Client: The target is 7,8-dihydroneopterin aldolase from Bacteroidales, an enzyme of folate synthesis. Its sequence is: MMGKIILENMKFHACHGVLAHEKEAGNTFLVTVAMDLDTKKAGVTDRLEDTLNYQLVYDAIEKEMNIPSELIEHVAQRIMDRLMQEFSQIRAISLTLSKLNPPLGGDVEKVSIVLHNAR

The starting design is a 93-residue minibinder: DKKLTNREIEKEFAKMLRKGASSKAKAKLLRRVVFSGNTHAMYILVKGMSLSELYRLKKEYEKKLKAARQPKKIFPIKMFLKVLKVAIREKEQ

Co-folded model of the target and the binder:
Amino acid sequence: MMGKIILENMKFHACHGVLAHEKEAGNTFLVTVAMDLDTKKAGVTDRLEDTLNYQLVYDAIEKEMNIPSELIEHVAQRIMDRLMQEFSQIRAISLTLSKLNPPLGGDVEKVSIVLHNAR
Amino acid sequence: DKKLTNREIEKEFAKMLRKGASSKAKAKLLRRVVFSGNTHAMYILVKGMSLSELYRLKKEYEKKLKAARQPKKIFPIKMFLKVLKVAIREKEQ
């Protein structure tokens, strides 16, 4: 039985971008990961060792967010790769990474990349 | 307070340039942009300033940072000081 665990709207200040002021002063980013896994055992046993450790997932995402990149696509791909590599329990991931107040000329509140990956 | 978008900021800045807006009006827009947290908009407003203006703002906002107690005030001021660092560096090249 597949369940879904979601870490929603994790907020990071980070220096991803191509512009000098983005690299120095940064922007606010939001990350949401929805992770498909077998939740039946933890749901039955009520044992911590039978579920996904959300703190470790957050820590992995934070580590990648702290490494500057020029493209949000690259950051998102690094997060995806790391989660798929480090957490074998996760069968599929839907990842959204958003840059708030992007340096665009129009009325745009955020720009987002959405990635999906499955085993 | 209503969140300023890059388009709104660019329109207000262009309007101020056409009208020859006062130093007070420009300072009001800058404070609004700084405390919005929009680092790109901060850069738009300061990138064309002289070195003397940039250093004056740096000193002003360093004083504001020392006086600030609320995280919602502290963080935008810190970001603006970093934007000023970039603008100063570009002028000194």
């Amino acid at each position: 039985m597949m369940g879904k665990i979601i870490l929603e709207n994790m907020k990071f200040h980070a220096c991803h971008g191509v512009l000098a002021h983005e690299k120095e002063a940064g922007n606010t980013f939001l990350v949401t990961v929805a992770m498909d896994l077998d939740t039946k055992k933890a749901g039955v046993t009520d044992r911590l060792e039978d579920t996904l450790n959300y703190q470790l997932v957050y820590d992995a995402i934070e580590k990648e967010m702290n490494i500057p990149s020029e493209l949000i696509e690259h950051v998102a791909q690094r997060i995806m790769d790391r989660l798929m590599q480090e957490f074998s329990q996760i069968r599929a991931i839907s990842l959204t990474l958003s840059k708030l107040n992007p340096p665009l000329g129009g009325d745009v509140e955020k720009v987002s990349i959405v990635l999906h990956n499955a085993r | 307070d209503k969140k300023l978008t890059n388009r709104e900021i660019e329109k207000e800045f262009a309007k101020m340039l056409r009208k020859g807006a006062s130093s007070k009006a420009k300072a009001k827009l800058l404070r609004r942009v700084v405390f919005s947290g929009n680092t790109h908009a901060m850069y738009i407003l300061v990138k064309g300033m002289s070195l003397s203006e940039l250093y004056r703002l740096k000193k002003e906002y360093e004083k504001k940072l020392k006086a600030a107690r609320q995280p919602k005030k502290i963080f935008p001021i810190k970001m603006f000081l970093k934007v000023l660092k970039v603008a100063i560096r570009e002028k000194e090249q």

Where does it sit?

Consultant: Against the target's helical stretch from A20 to A25, the neighbouring strand residues H13, N27 and T28, and the loop from N101 to D107. Every structure and outcome here is computed rather than measured.

Client: What happens with the binder mutations R7W, K82N and K85N?

Consultant: R7 rests against the target's D107, K82 lies along E24 and A25, and K85 forms a salt bridge with E24. The modelled interface deteriorates sharply, and the binder can no longer be placed reliably. Removing positive charges beside acidic target residues may be responsible, but no single mutation can be blamed.

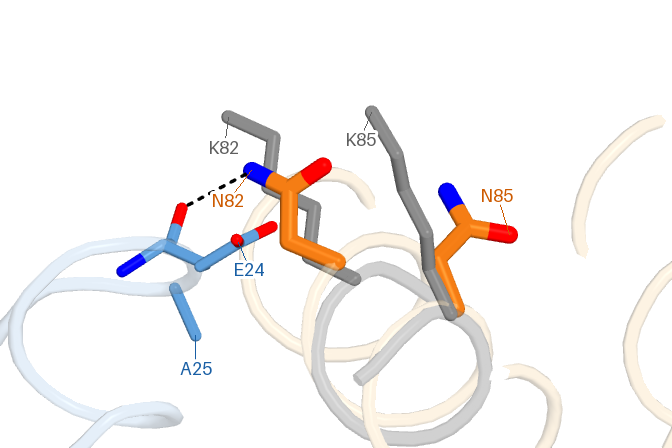
K82N and K85N near the target's E24 and A25, with old side chains gray, new ones orange and target residues blue. Here and below, any dashes link polar atoms that lie close in one sampled model; the discussion ignores those that don't recur across predictions.

Client: And H40T, again from the start?

Consultant: H40 hydrogen-bonds to the target's H21 and touches P103. With threonine the modelled interface improves, making this the best design so far. T40 keeps the P103 contact and hydrogen-bonds to the backbone of N101, so a short polar side chain probably suits this loop. Elsewhere, binder R7 gains hydrogen bonds to G105 and D107, while K85 loses its salt bridge.

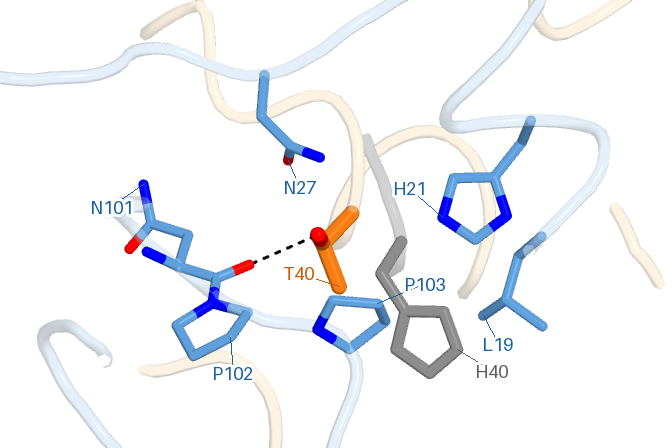
H40T among the target's H21, N101, P102 and P103.

Client: Keeping T40, what does K3P do?

Consultant: K3 sits in a binder loop with no lasting target contact. The modelled interface is essentially unchanged. Proline makes no steady contact either, and it is not kept.

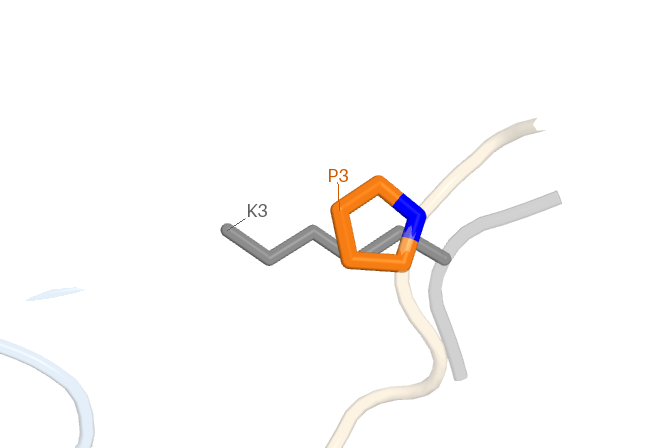
K3P, with no target residue close enough to draw.

Client: What about N38M, T39Y and F75Q together?

Consultant: N38 touches the target's N101, and F75 leans on H13. T39 meets A25 and hydrogen-bonds to N27 and the backbone of G26. This design brings a large deterioration, with no dependable binding arrangement predicted. Tyrosine may be too bulky for threonine's place, though the other mutations could contribute.

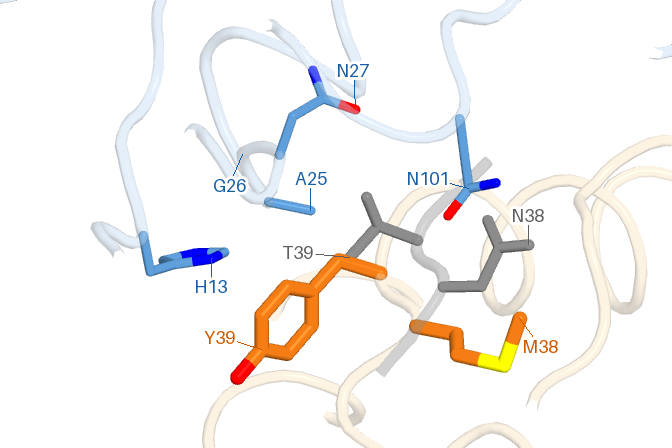
T39Y and N38M near the target's A25, G26, N27 and N101.

Client: How does K85L fare?

Consultant: In the best design so far, K85 only grazes the target's E24. The modelled interface holds level, and lysine stays. Leucine finds no steady partner, which suggests this position now contributes little.

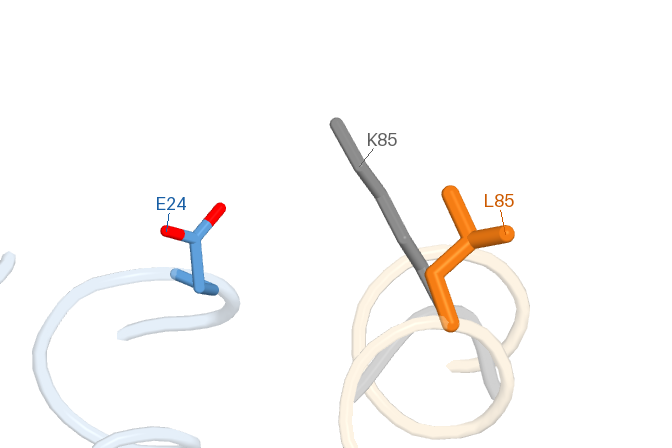
K85L beside the target's E24.

Client: And L45I, Q70D and M79V?

Consultant: L45 and Q70 make no regular target contact, while M79, in helix 5, touches H13 and A25. The modelled interface improves, and all three mutations carry forward. V79 keeps the H13 contact, and binder T39 now also rests against G26. A compact hydrophobic residue at 79 may let its neighbours settle, but its effect is not isolated.

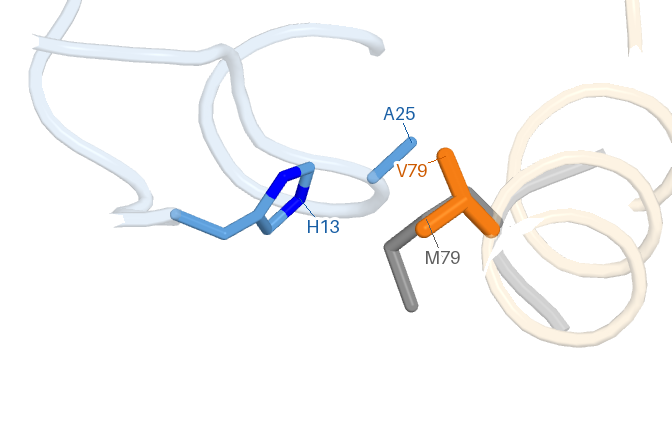
M79V beside the target's H13 and A25.

Client: What comes of R7Q with E8D?

Consultant: R7 hydrogen-bonds to the backbone of the target's G105 and, through its own backbone, to D107. E8 just brushes D107. There is little change in the modelled interface, so neither mutation is kept. Q7 preserves those bonds and lies against G106 and D107, while D8 has no steady contact. Arginine's charge therefore seems dispensable.

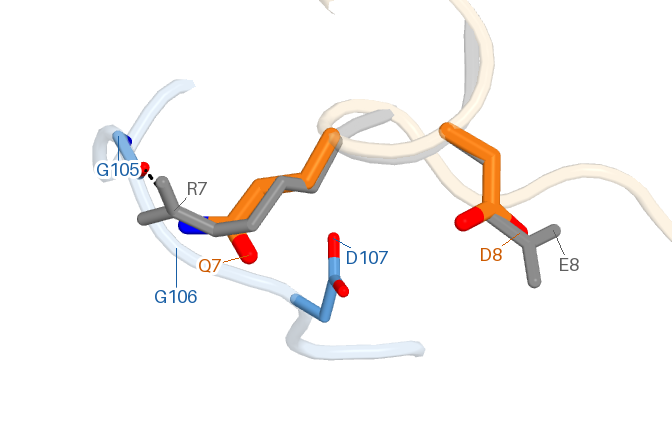
R7Q and E8D near the target's G105, G106 and D107.

Client: Suppose the design has G37A, T39P and K82R.

Consultant: G37 skims the target's T28, T39 touches A25 and G26 and bonds to the G26 backbone, and K82 lies along E24 and A25. Here the modelled interface deteriorates badly. A37 makes only faint contacts, R82 keeps lysine's partners, and binder K85 regains its salt bridge. P39 still touches G26 but loses A25 and the hydrogen bond. Proline has neither a hydroxyl nor a backbone NH to donate, making it a plausible but unproven cause.

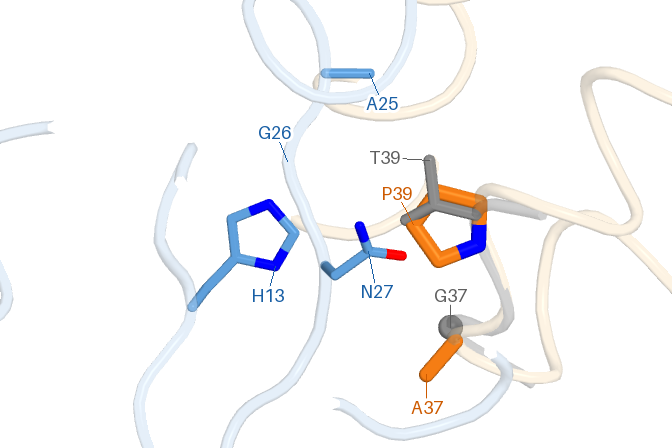
T39P and G37A near the target's A25, G26 and N27.

Client: What about Y43I and F75W?

Consultant: Y43 rests on the target's H21, and F75 on H13. A steep deterioration of the modelled interface follows. Both replacements still reach their histidines, but binder K82 loses contact with E24, and V86 with A20. The altered shapes may displace helix 5, through either mutation or both.

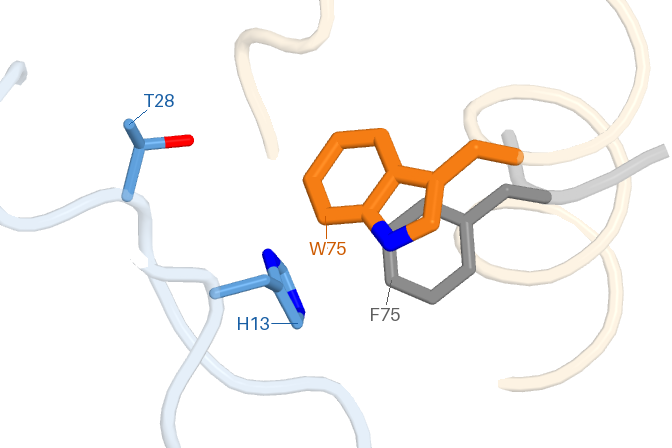
F75W near the target's H13 and T28.

Client: And F75H alone?

Consultant: This replaces the same phenyl ring against the target's H13. The modelled interface stays much as it is, and F75 remains. Histidine keeps the contact, so a ring of similar size appears sufficient.

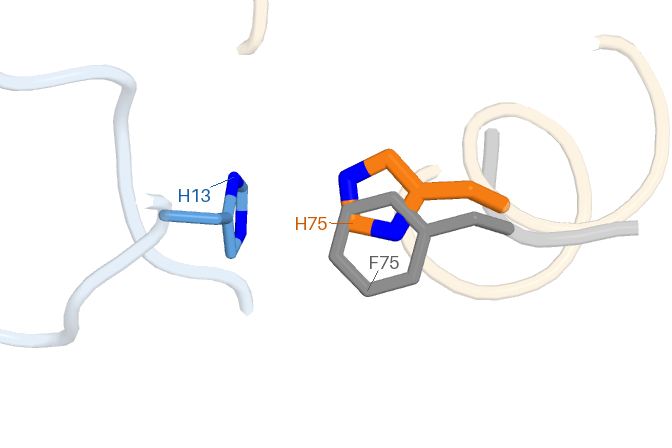
F75H beside the target's H13.

Client: How do N6R and V79E turn out?

Consultant: N6 lightly touches the target's N101, P102 and D107, and V79 sits against H13. The modelled interface deteriorates greatly. R6 hydrogen-bonds to the G105 backbone and E79 to H13, but binder R7 loses its bond to G105, T5 its bond to D107, and T39 its packing against G26. The new bonds seem to come at the expense of a better arrangement, with R6 perhaps competing with R7.

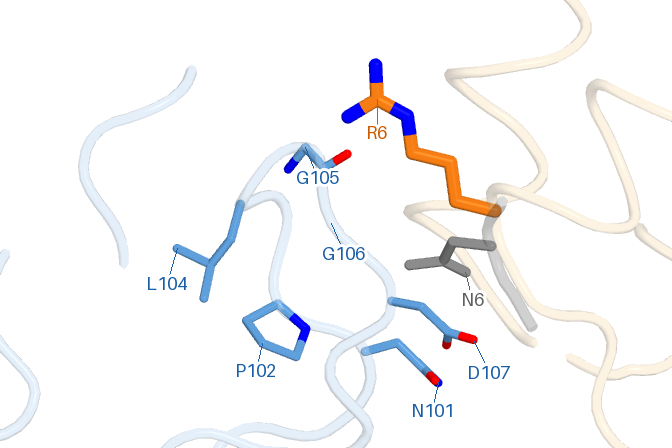
N6R beside the target loop, including N101, P102, G105 and D107.

Client: What of F75Y with K82R?

Consultant: F75 contacts the target's H13, and K82 contacts E24 and A25. With this pair, the modelled interface deteriorates. The new residues keep the same partners, so the contacts do not explain the result.

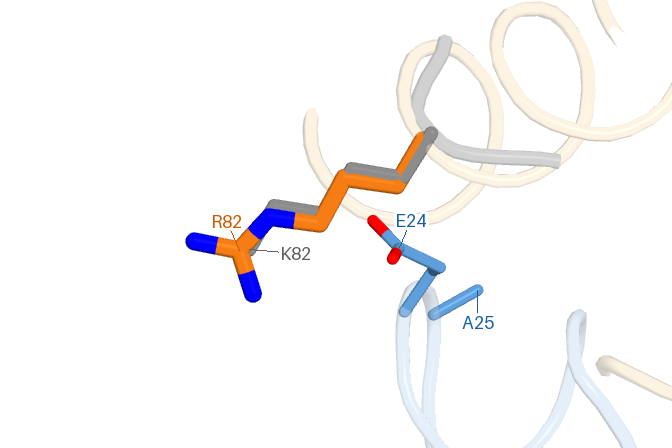
K82R beside the target's E24 and A25.

Client: And N38S?

Consultant: N38, in a binder loop, lies against the target's N101. Serine makes the modelled interface deteriorate. It still touches N101, but the shorter side chain may fill the space less well.

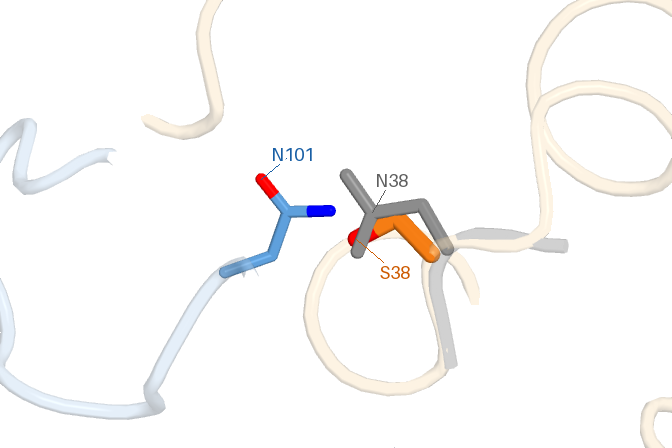
N38S beside the target's N101.

Client: What do I9V and A27G do?

Consultant: Neither I9, in helix 1, nor A27, in helix 2, is in steady contact with the target. The modelled interface improves, and this becomes the best design so far. The new residues also stay off the target, but binder N6 gains a hydrogen bond to the P102 backbone. A small shift within the binder could explain that, and either mutation might cause it.

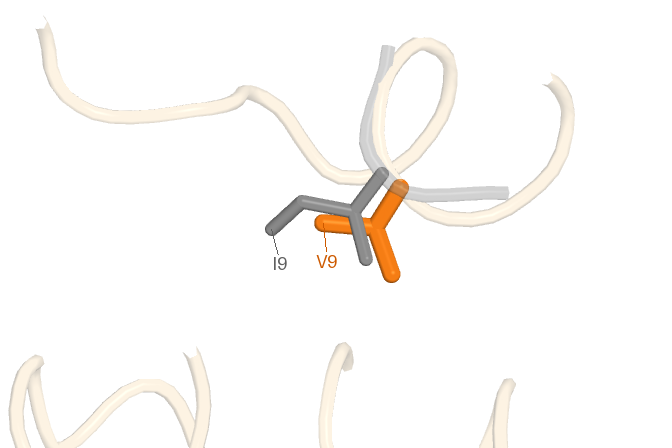
I9V, with no target residue near enough to show.

Client: Building on that, what about E12I and T40Q?

Consultant: E12 has no lasting target contact, whereas T40 bonds to the backbone of the target's N101 and touches P103. The result is a deterioration in the modelled interface. I12 gains no contact, and Q40 keeps P103 but bonds to H21 in place of N101. The original H40 also bonds to H21, which suggests the N101 backbone is the better partner, though E12I may play a part.

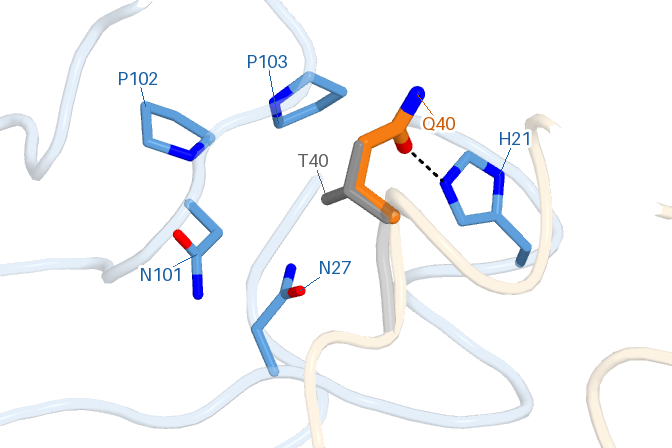
T40Q among the target's H21, N27, N101 and P103.

Client: How about N6W and R7P?

Consultant: N6 bonds to the backbone of the target's P102, and R7 bonds to G105 and D107. The modelled interface deteriorates severely. W6 lies against G105 and G106 and bonds to the G106 backbone, while P7 merely touches D107. The old hydrogen bonds vanish, as does the one from binder T5 to D107. Proline's missing NH and tryptophan's bulk could both disrupt the fit.

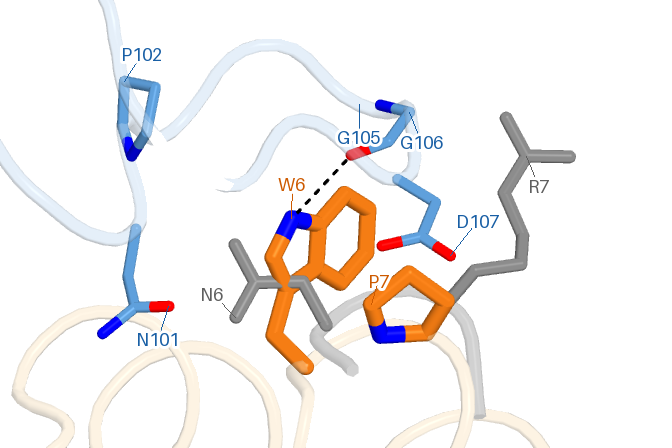
N6W and R7P near the target's P102, G105, G106 and D107.

Client: And D1N?

Consultant: D1, at the binder's tip, has no steady target partner. The modelled interface is about the same. Asparagine finds no partner either, so D1 stays.

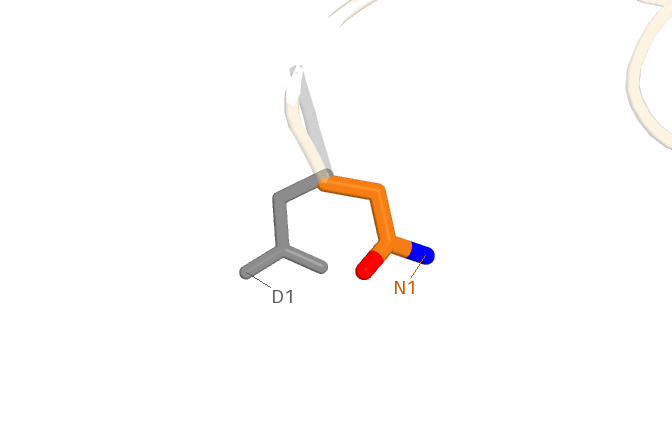
D1N, with no target residue within drawing range.

Client: Which design is best overall?

Consultant: The one carrying I9V, A27G, H40T, L45I, Q70D and M79V. Its modelled interface is confidently predicted and greatly improved over the start. Its sequence is: DKKLTNREVEKEFAKMLRKGASSKAKGKLLRRVVFSGNTTAMYIIVKGMSLSELYRLKKEYEKKLKAARDPKKIFPIKVFLKVLKVAIREKEQ

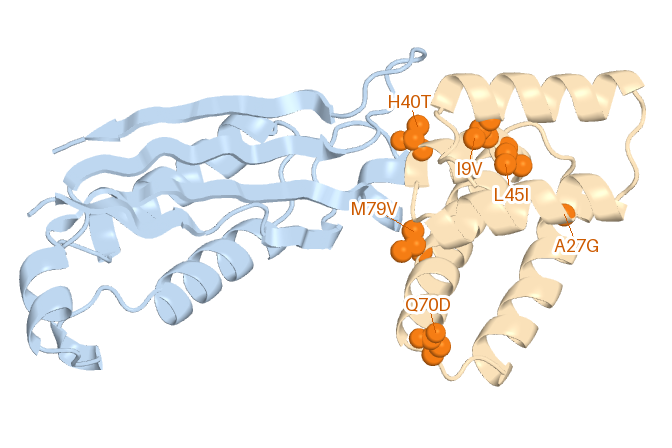
The final complex, with the target pale blue, the binder pale orange and side chains that differ from the start as orange spheres.

Client: So what does this target want from a binder?

Consultant: The predictions favor polar groups that meet the target's exposed backbone: binder N6 at P102, arginine or glutamine at 7 for G105, T39 at G26, and T40 at N101. T40 is the only gain traced to a single mutation. Binder T5 and the backbone of residue 7 hold D107, and asparagine does better than serine at 38.

Against the target's histidines, they favor Y43 on H21, with a modest ring at 75 and a compact hydrophobic residue at 79 on H13. Binder K82 and V86 cover the target helix, and R89 pairs with E24. Positions 1, 3 and 85 tolerate the single mutations tried.

They disfavor designs with proline at 7 or 39, bulky residues at 6 or 39, longer side chains at 40, larger rings at 75, glutamate at 79 or arginine at 82, although most of those warnings come from combined mutations.